# Side-chain swaps in a nanobody against a Pseudomonas DUF1652 protein

The target, a DUF1652 domain-containing protein from Pseudomonas: MFLSALELRNIIESSFLPKRCQCTLSPDLSMTVKVYGDHQTDQVELQVSGIDASHLNSCREINGLIAGLRSDLAQNATSQPYAPRSKVV

The starting binder, a 116-residue nanobody: QVQLVESGGGLVQPGGRLRLSCAASGFTENIVIEQWYRQSPGTERELVAAILVKYGGTDYGDSVKGRFTISRDNAKTTVYLEMNSLKPEDTATYYCSAYALLEDYWGRGTQVTVSS

The two are predicted to dock like this:
């Protein structure tokens, strides 16, 4: 495989720093990503379940997942005092 | 924040070689992915190559696969693009990009011109 489960989780979790992120990967390669808020309680700002990690076999596929999650996070933050900045990737 | 400076562009004949460099400074330990893009006038930016910083996984655009190589010197926080068998259609401004801290960072670009 392209990356181990540990390597894949580390990349996904690092992609949301400085926000805390928890990525879990089940034995059937179903992935859940939780991103928590800054400077507040441990509120979950984004949770996406049922991600099929069996198709994450290249930089392009991993980058595409990250970009989609970043877009989802930005939509969830539209009513917040601070919104993450992002550019097309 | 991350700052990116490209170098190594120039004029080269078809079939020639160039090596581009992208030096990163600032909060570089948070870089997740580094990429090379290129753009010719009147076109959209095209992904050329990508590297996962921590684990070294790479990917390439179809038009450069087998001719270009992305690599990274972690100690120098510098990413390279080795370009071989250059063609006139490779003529473009080449941009280095880094994703870190929920932001995308871009260099100013370096010009590559392939012409006889």
């Amino acid at each position: 495989m392209f990356l181990s489960a540990l390597e894949l989780r580390n990349i996904i979790e690092s992609s949301f720093l400085p926000k805390r992120c928890q990525c879990t990967l089940s034995p059937d390669l179903s992935m859940t990503v939780k991103v928590y808020g800054d400077h507040q309680t441990d509120q979950v700002e984004l949770q996406v379940s049922g991600i099929d990690a069996s198709h994450l076999n290249s930089c392009r596929e991993i980058n595409g997942l990250i970009a989609g999650l970043r877009s989802d996070l930005a939509q969830n933050a539209t009513s917040q005092p601070y919104a993450p900045r992002s550019k097309v990737v | 924040q991350v700052q990116l400076v490209e170098s190594g562009g120039g004029l080269v004949q078809p079939g020639g070689r160039l090596r581009l460099s992208c030096a990163a400074s600032g909060f570089t330990e948070n870089i997740v992915i580094e990429q090379w893009y290129r753009q010719s006038p009147g076109t959209e930016r095209e992904l050329v190559a990508a590297i996962l910083v921590k684990y070294g996984g790479t990917d390439y655009g179809d038009s450069v696969k087998g001719r270009f190589t992305i690599s990274r010197d972690n100690a120098k926080t510098t990413v390279y693009l080795e370009m071989n068998s250059l063609k006139p259609e490779d003529t473009a401004t080449y941009y280095c990009s880094a994703y870190a801290l929920l932001e995308d960072y871009w260099g100013r670009g370096t010009q590559v011109t392939v012409s006889s």

The site is largely helical. The nanobody's CDR2 loop covers target I11 and C59, CDR1 meets target S14 and N63, and CDR3 lies against target S15, F16 and R70. Numbering is sequential along each chain, without an antibody scheme.

All structures and binding outcomes here are computed, not measured. Each trial modifies the current lead, the best design so far.

## Trial 1

What does L102M do in CDR3?

Predicted binding is stronger, and the swap is kept. Like leucine, methionine rests against target F16 and K19, but it also reaches L73, and its backbone hydrogen-bonds to R70. Its longer, flexible chain probably fits this patch better. Elsewhere, binder L52 gains contact with target L3.

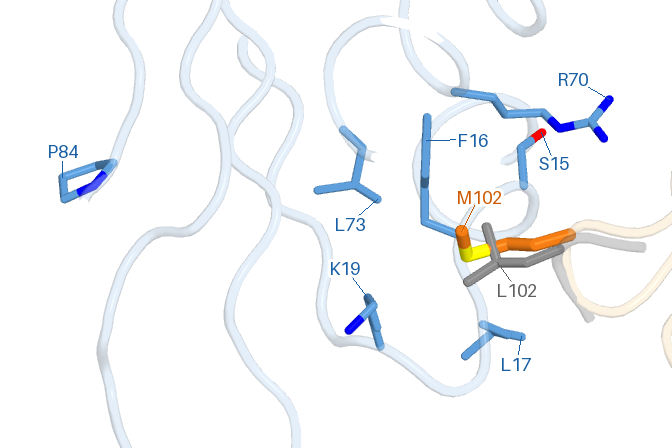
L102M near target F16, K19, R70 and L73, with the old side chain gray, the new orange and the target blue. Here and below, any dashes link polar atoms that lie close in one sampled model; the discussion ignores those that don't recur across predictions.

## Trial 2

How does V32M/Y55K, spanning CDR1 and CDR2, fare?

It is predicted to bind far more weakly, with no reliable pose. In the current lead, V32 touches target S14, while Y55 covers target L3, E7, N10 and I11 and hydrogen-bonds to N10. Losing that broad ring may be costly, though either swap could be responsible.

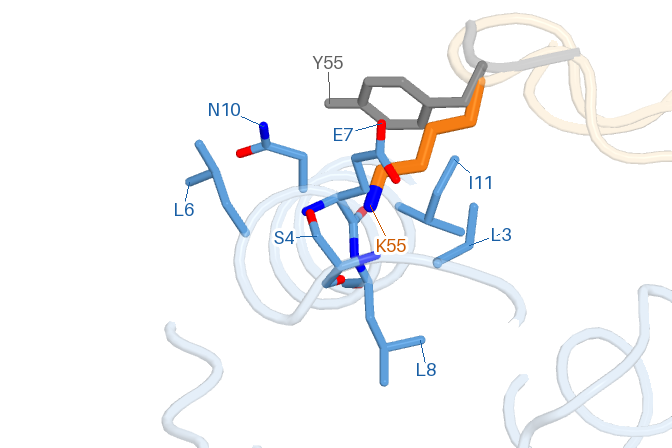
Y55K overlaid on the earlier pose, beside target L3, E7, N10 and I11.

## Trial 3

What follows from L52V/Y99R, in CDR2 and CDR3?

The modelled interaction gets much weaker, and the binder's placement is uncertain. Beforehand, L52 contacts target F2, L3 and C59. Y99 lies against target S15, I66 and R70, hydrogen-bonding to the S15 backbone. Valine may fall short, and arginine may repel target R70.

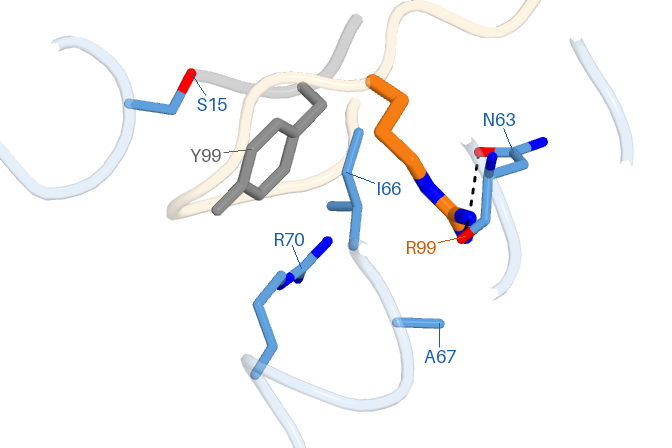
Y99R near target S15, I66 and R70.

## Trial 4

What about D59E/L101W in the same two loops?

The pair is predicted to destabilize the complex greatly, leaving no dependable pose. Binder D59 touches target C59 and holds target R60 through a salt bridge and a hydrogen bond to its backbone. L101 only grazes target L17 and P18. Glutamate may overshoot despite keeping the charge, or tryptophan may be too bulky.

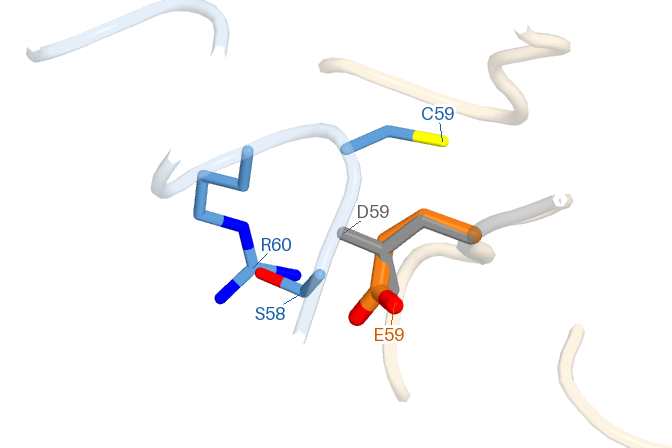
D59E overlaid on the earlier pose, beside target S58, C59 and R60.

## Trial 5

How do the beta-branched side chains of L52I/Y99V perform?

Predicted binding is much weaker. I52 retains only target C59, while V99 loses tyrosine's hydrogen bond and merely brushes target N63 and R70. The pose shifts, bringing some new contacts but separating M102 from target F16 and breaking binder D59's salt bridge. Both replacements seem to fill their sites less well.

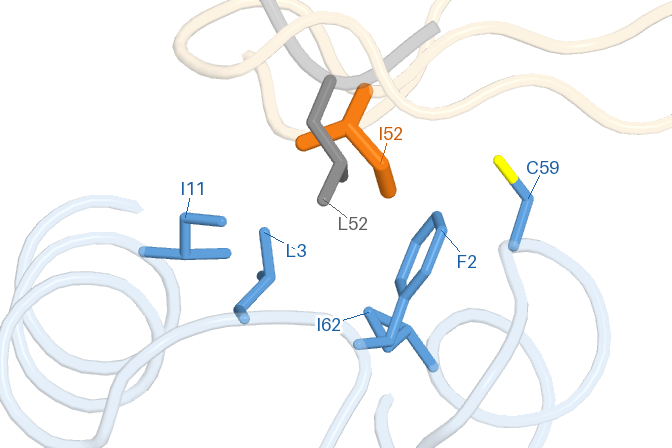
L52I among target F2, L3, I11, C59 and I62.

## Trial 6

What happens with Y55L/D59N, both in CDR2?

This variant is predicted to bind far more weakly, and no trustworthy pose emerges. Leucine lacks the hydroxyl that could bond to target N10, and asparagine cannot form a salt bridge with target R60. Either loss could matter.

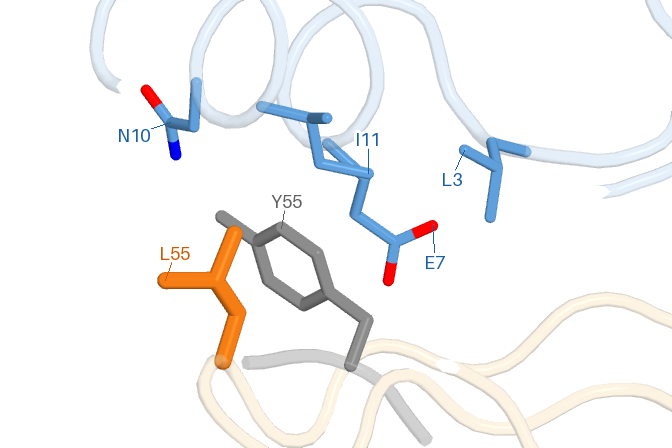
Y55L beside target L3, E7, N10 and I11.

## Trial 7

What does G57D alone do in CDR2?

The modelled interaction gets much weaker. Glycine skims target F2 and C59, whereas aspartate presses against F2. Binder Q35 gains a hydrogen bond to target N63, but A50 loses target C59, L52 loses target F2, and D59 loses its salt bridge. A charge probably sits poorly on this hydrophobic patch.

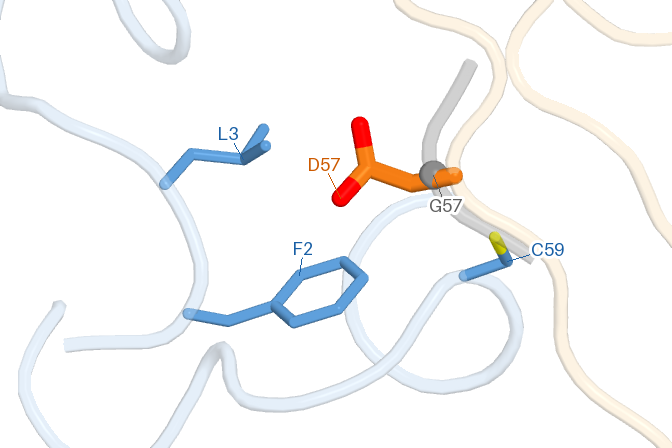
G57D near target F2, L3 and C59.

## Trial 8

How does the complex respond to E103Y in CDR3?

The swap is predicted to destabilize it severely. E103 makes only glancing contact with target R70, and the variant cannot be placed reliably, so the contacts do not explain the size of the effect. Lost charge attraction is one possibility.

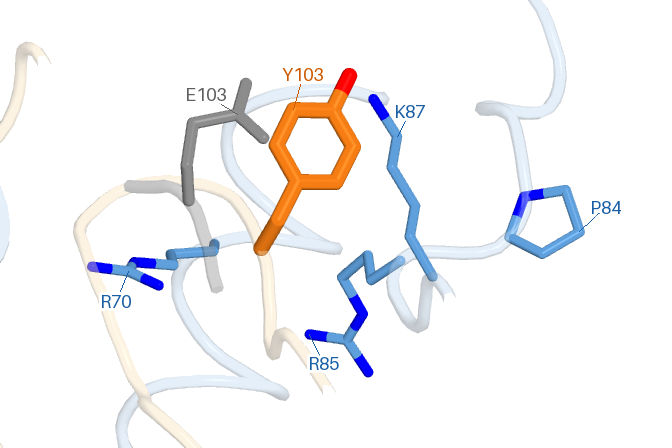
E103Y near target R70, P84, R85 and K87.

## Trial 9

What comes of replacing two acids through D59L/E103K?

Predicted binding is far weaker, without a settled pose. Leucine cannot pair with target R60 as aspartate does, and lysine brings positive charge near target R70. Both changes plausibly suit these arginines poorly.

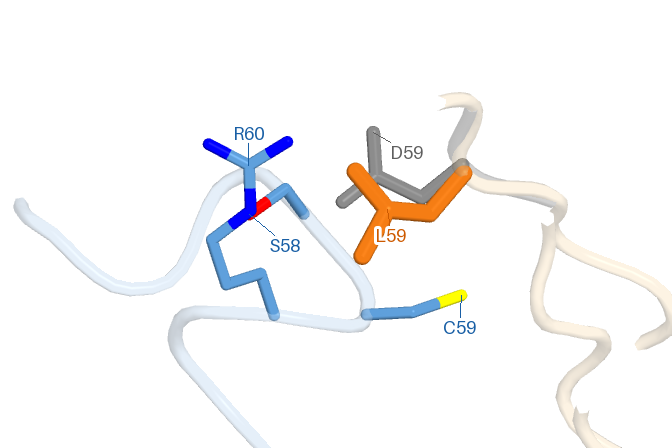
D59L overlaid on the earlier pose, beside target S58, C59 and R60.

## Trial 10

And D59N/D104L, in CDR2 and CDR3?

It is predicted to bind much more weakly. The salt bridges to target R60 and R70 disappear, and the binder docks differently, with N59 on target V48. L104 meets target Q75 and S86 and forms backbone hydrogen bonds with R85 and K87. The two acids may help orient the current lead.

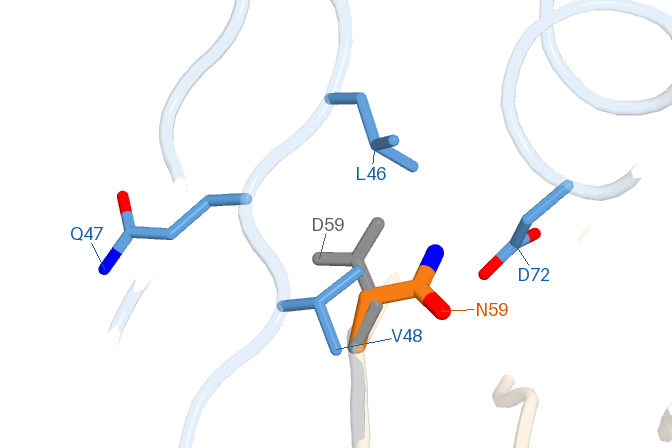
D59N near target L46, Q47 and V48, with the old binder overlaid on the new pose.

## Trial 11

Where does L52V/Y55E take the design?

The modelled interaction gets far weaker, and the pose is unresolved. Valine shortens the side chain facing target F2, L3 and C59, while glutamate replaces a ring with an acid near target E7. Lost packing and repulsion could both contribute.

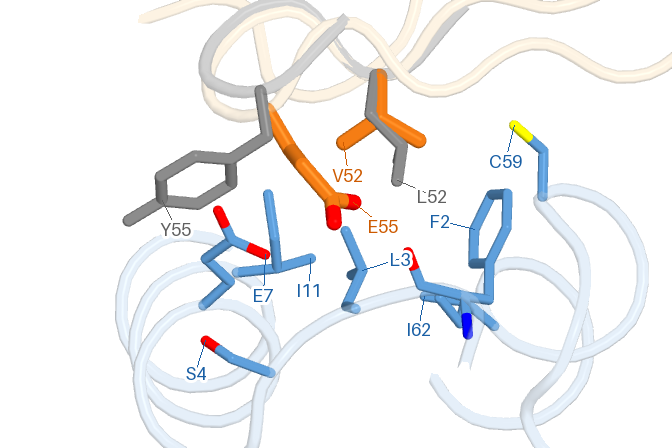
L52V/Y55E overlaid on the earlier pose, near target L3, E7, I11 and C59.

## Trial 12

What is the effect of V32N/M102W?

The pair is predicted to destabilize the complex sharply, yielding no credible pose. Asparagine makes the contact with target S14 polar, and rigid tryptophan may not fit where methionine lies among target F16, K19 and L73. Their effects cannot be separated.

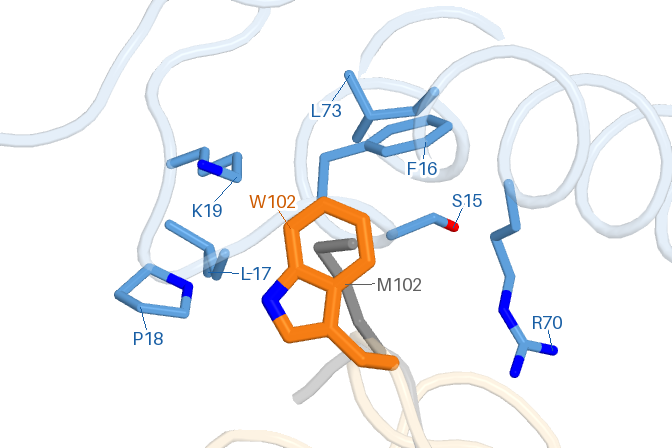
M102W overlaid on the earlier pose, near target F16, K19 and L73.

## Trial 13

How does I33K/D59S, in CDR1 and CDR2, compare?

Predicted binding is weaker. The binder adopts another pose, in which position 33 leaves target N63 for hydrogen bonds with S71 and a salt bridge with D72. Binder position 59 trades target C59 and R60 for V48. The new contacts apparently do not repay those lost.

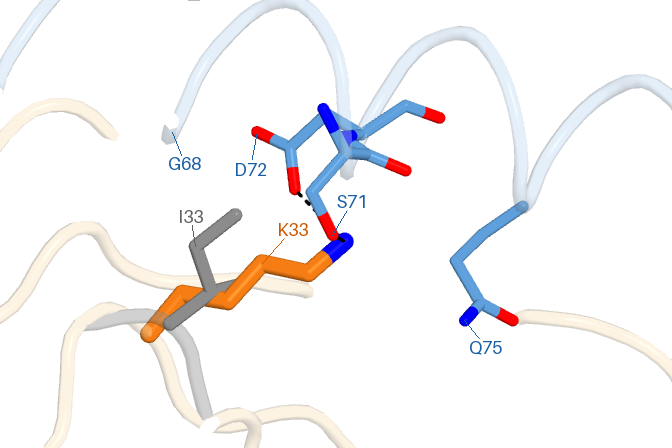
I33K near target S71 and D72, with the old binder overlaid on the new pose.

## Trial 14

What does Y55R do by itself?

The variant is predicted to bind far more weakly and has no reliable placement. This single swap isolates Y55. Although arginine could in principle pair with target E7, it apparently cannot replace tyrosine's fit across target L3, N10 and I11.

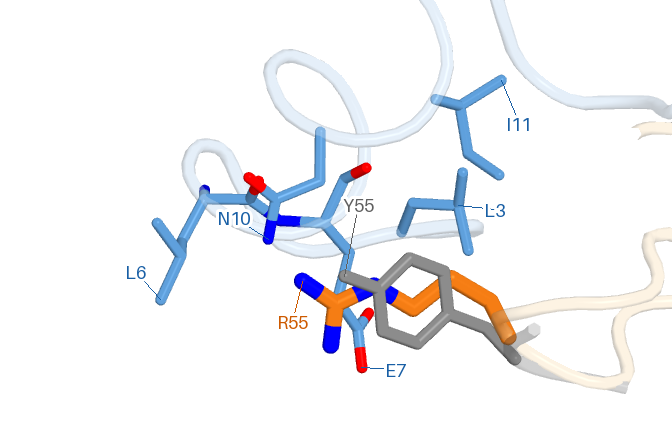
Y55R overlaid on the earlier pose, beside target L3, E7, N10 and I11.

## Trial 15

What results from T58F/M102I, in CDR2 and CDR3?

The modelled interaction gets much weaker, with the pose in doubt. Binder T58 scarcely reaches target F2 and C59, and phenylalanine might disturb its loop. Isoleucine may instead lack methionine's reach toward target L73.

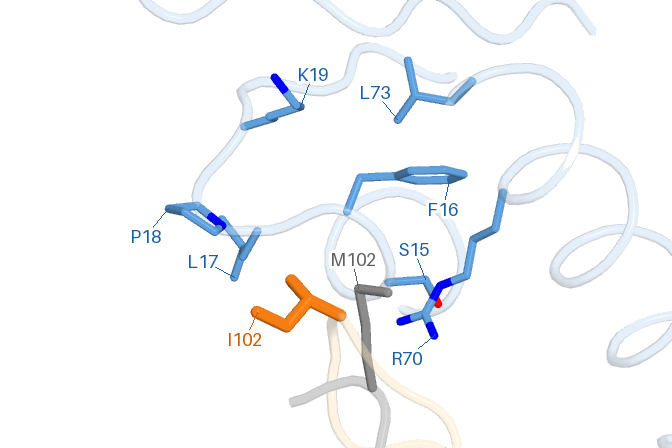
M102I near target F16, K19, R70 and L73.

## Trial 16

How does N30Y/G57M, in CDR1 and CDR2, turn out?

It is predicted to stabilize the complex and becomes the current lead. Two marginal contacts fill out: Y30 settles on target L17, and M57 spreads over target F2, L3, N57, S58 and C59. Added nonpolar packing probably helps, though neither swap is tested alone.

Nearby, L52 loses target F2 and L3. Binder D59 gives up its salt bridge but gains contact with target S58 and a hydrogen bond to the target C59 backbone.

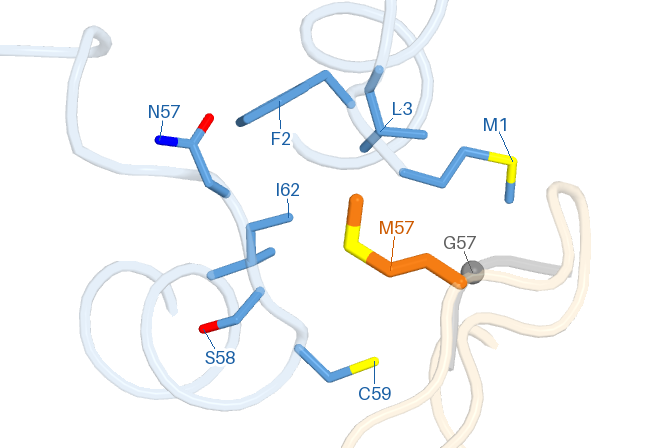
G57M among target F2, L3, N57, S58 and C59.

## Trial 17

What does E34M/L52F do in those same loops?

This design is predicted to bind more tightly, and both swaps carry forward. F52 keeps leucine's contacts with target I11 and C59 and adds I62, suggesting that the ring fills hydrophobic space. Meanwhile, M57 loses target F2, and binder D59 loses its two new contacts. Position 34 has no persistent target contact before or after, but could contribute indirectly.

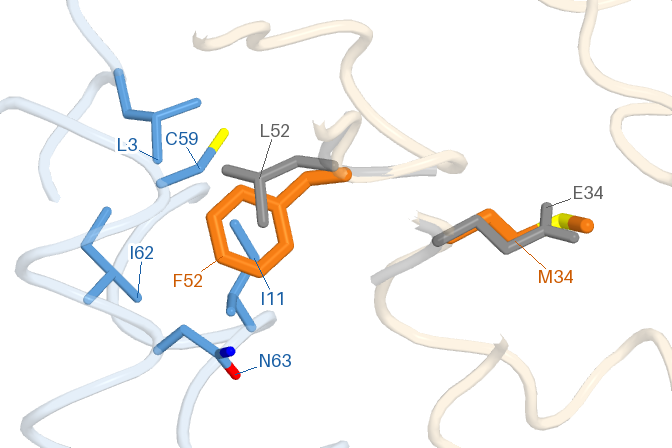
E34M/L52F with target I11, C59, I62 and N63.

## Trial 18

How does Y30T/L101K, in CDR1 and CDR3, fare?

Predicted binding is weaker. Threonine loses tyrosine's hold on target L17, while lysine, like leucine, only brushes target L17 and P18. Lost ring packing is a plausible cause, although the added charge may also matter.

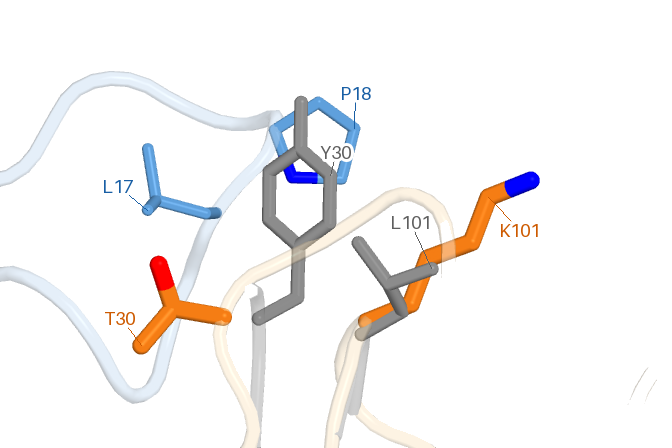
Y30T/L101K beside target L17 and P18.

## Trial 19

What happens with F52V/Y55R?

The pair is predicted to destabilize the complex greatly, and no convincing pose remains. Both rings bordering target I11 are removed. Y55R alone has a similar effect on an earlier lead, so valine's share is unknown.

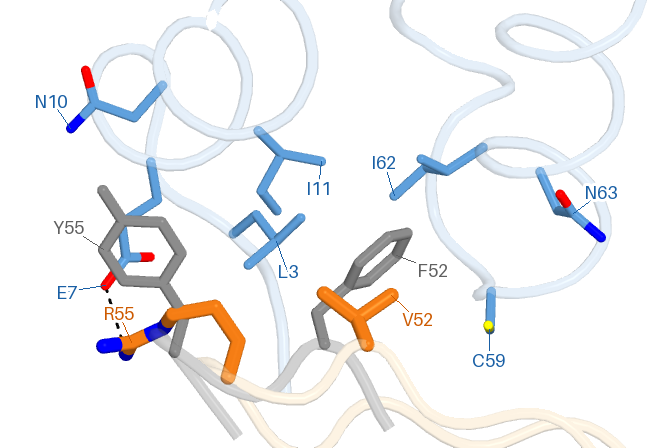
F52V/Y55R near target E7, N10, I11, C59 and I62.

## What this target wants

The best design comes from trial 17, carries N30Y/E34M/L52F/G57M/L102M, and is predicted to bind far more tightly than the start.

Its sequence: QVQLVESGGGLVQPGGRLRLSCAASGFTEYIVIMQWYRQSPGTERELVAAIFVKYGMTDYGDSVKGRFTISRDNAKTTVYLEMNSLKPEDTATYYCSAYALMEDYWGRGTQVTVSS

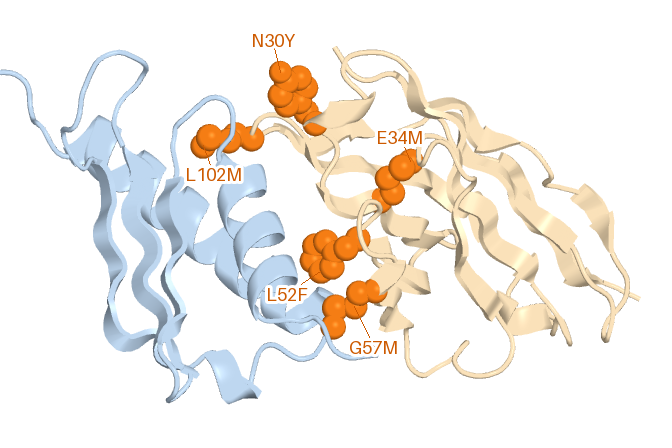
The final complex, with the target pale blue, the binder pale orange and side chains changed from the start as orange spheres.

The predictions favor broad hydrophobic packing from CDR2: an aromatic F52 against target I11 and I62, a flexible M57 between target L3 and C59, and Y55 hydrogen-bonded to target N10. In CDR3, they favor Y99 across target S15, I66 and R70, and unbranched M102 reaching target F16 and L73. In CDR1, Y30, V32 and I33 cover target L17, S14 and N63, respectively.

They also favor keeping the binder's acids, D59 beside target R60 and E103 and D104 near target R70. Single swaps argue most directly against aspartate at binder position 57, arginine at 55 and tyrosine at 103. Paired swaps argue less certainly against beta-branched residues at 52 or 102 and against removing the rings at 30 or 99.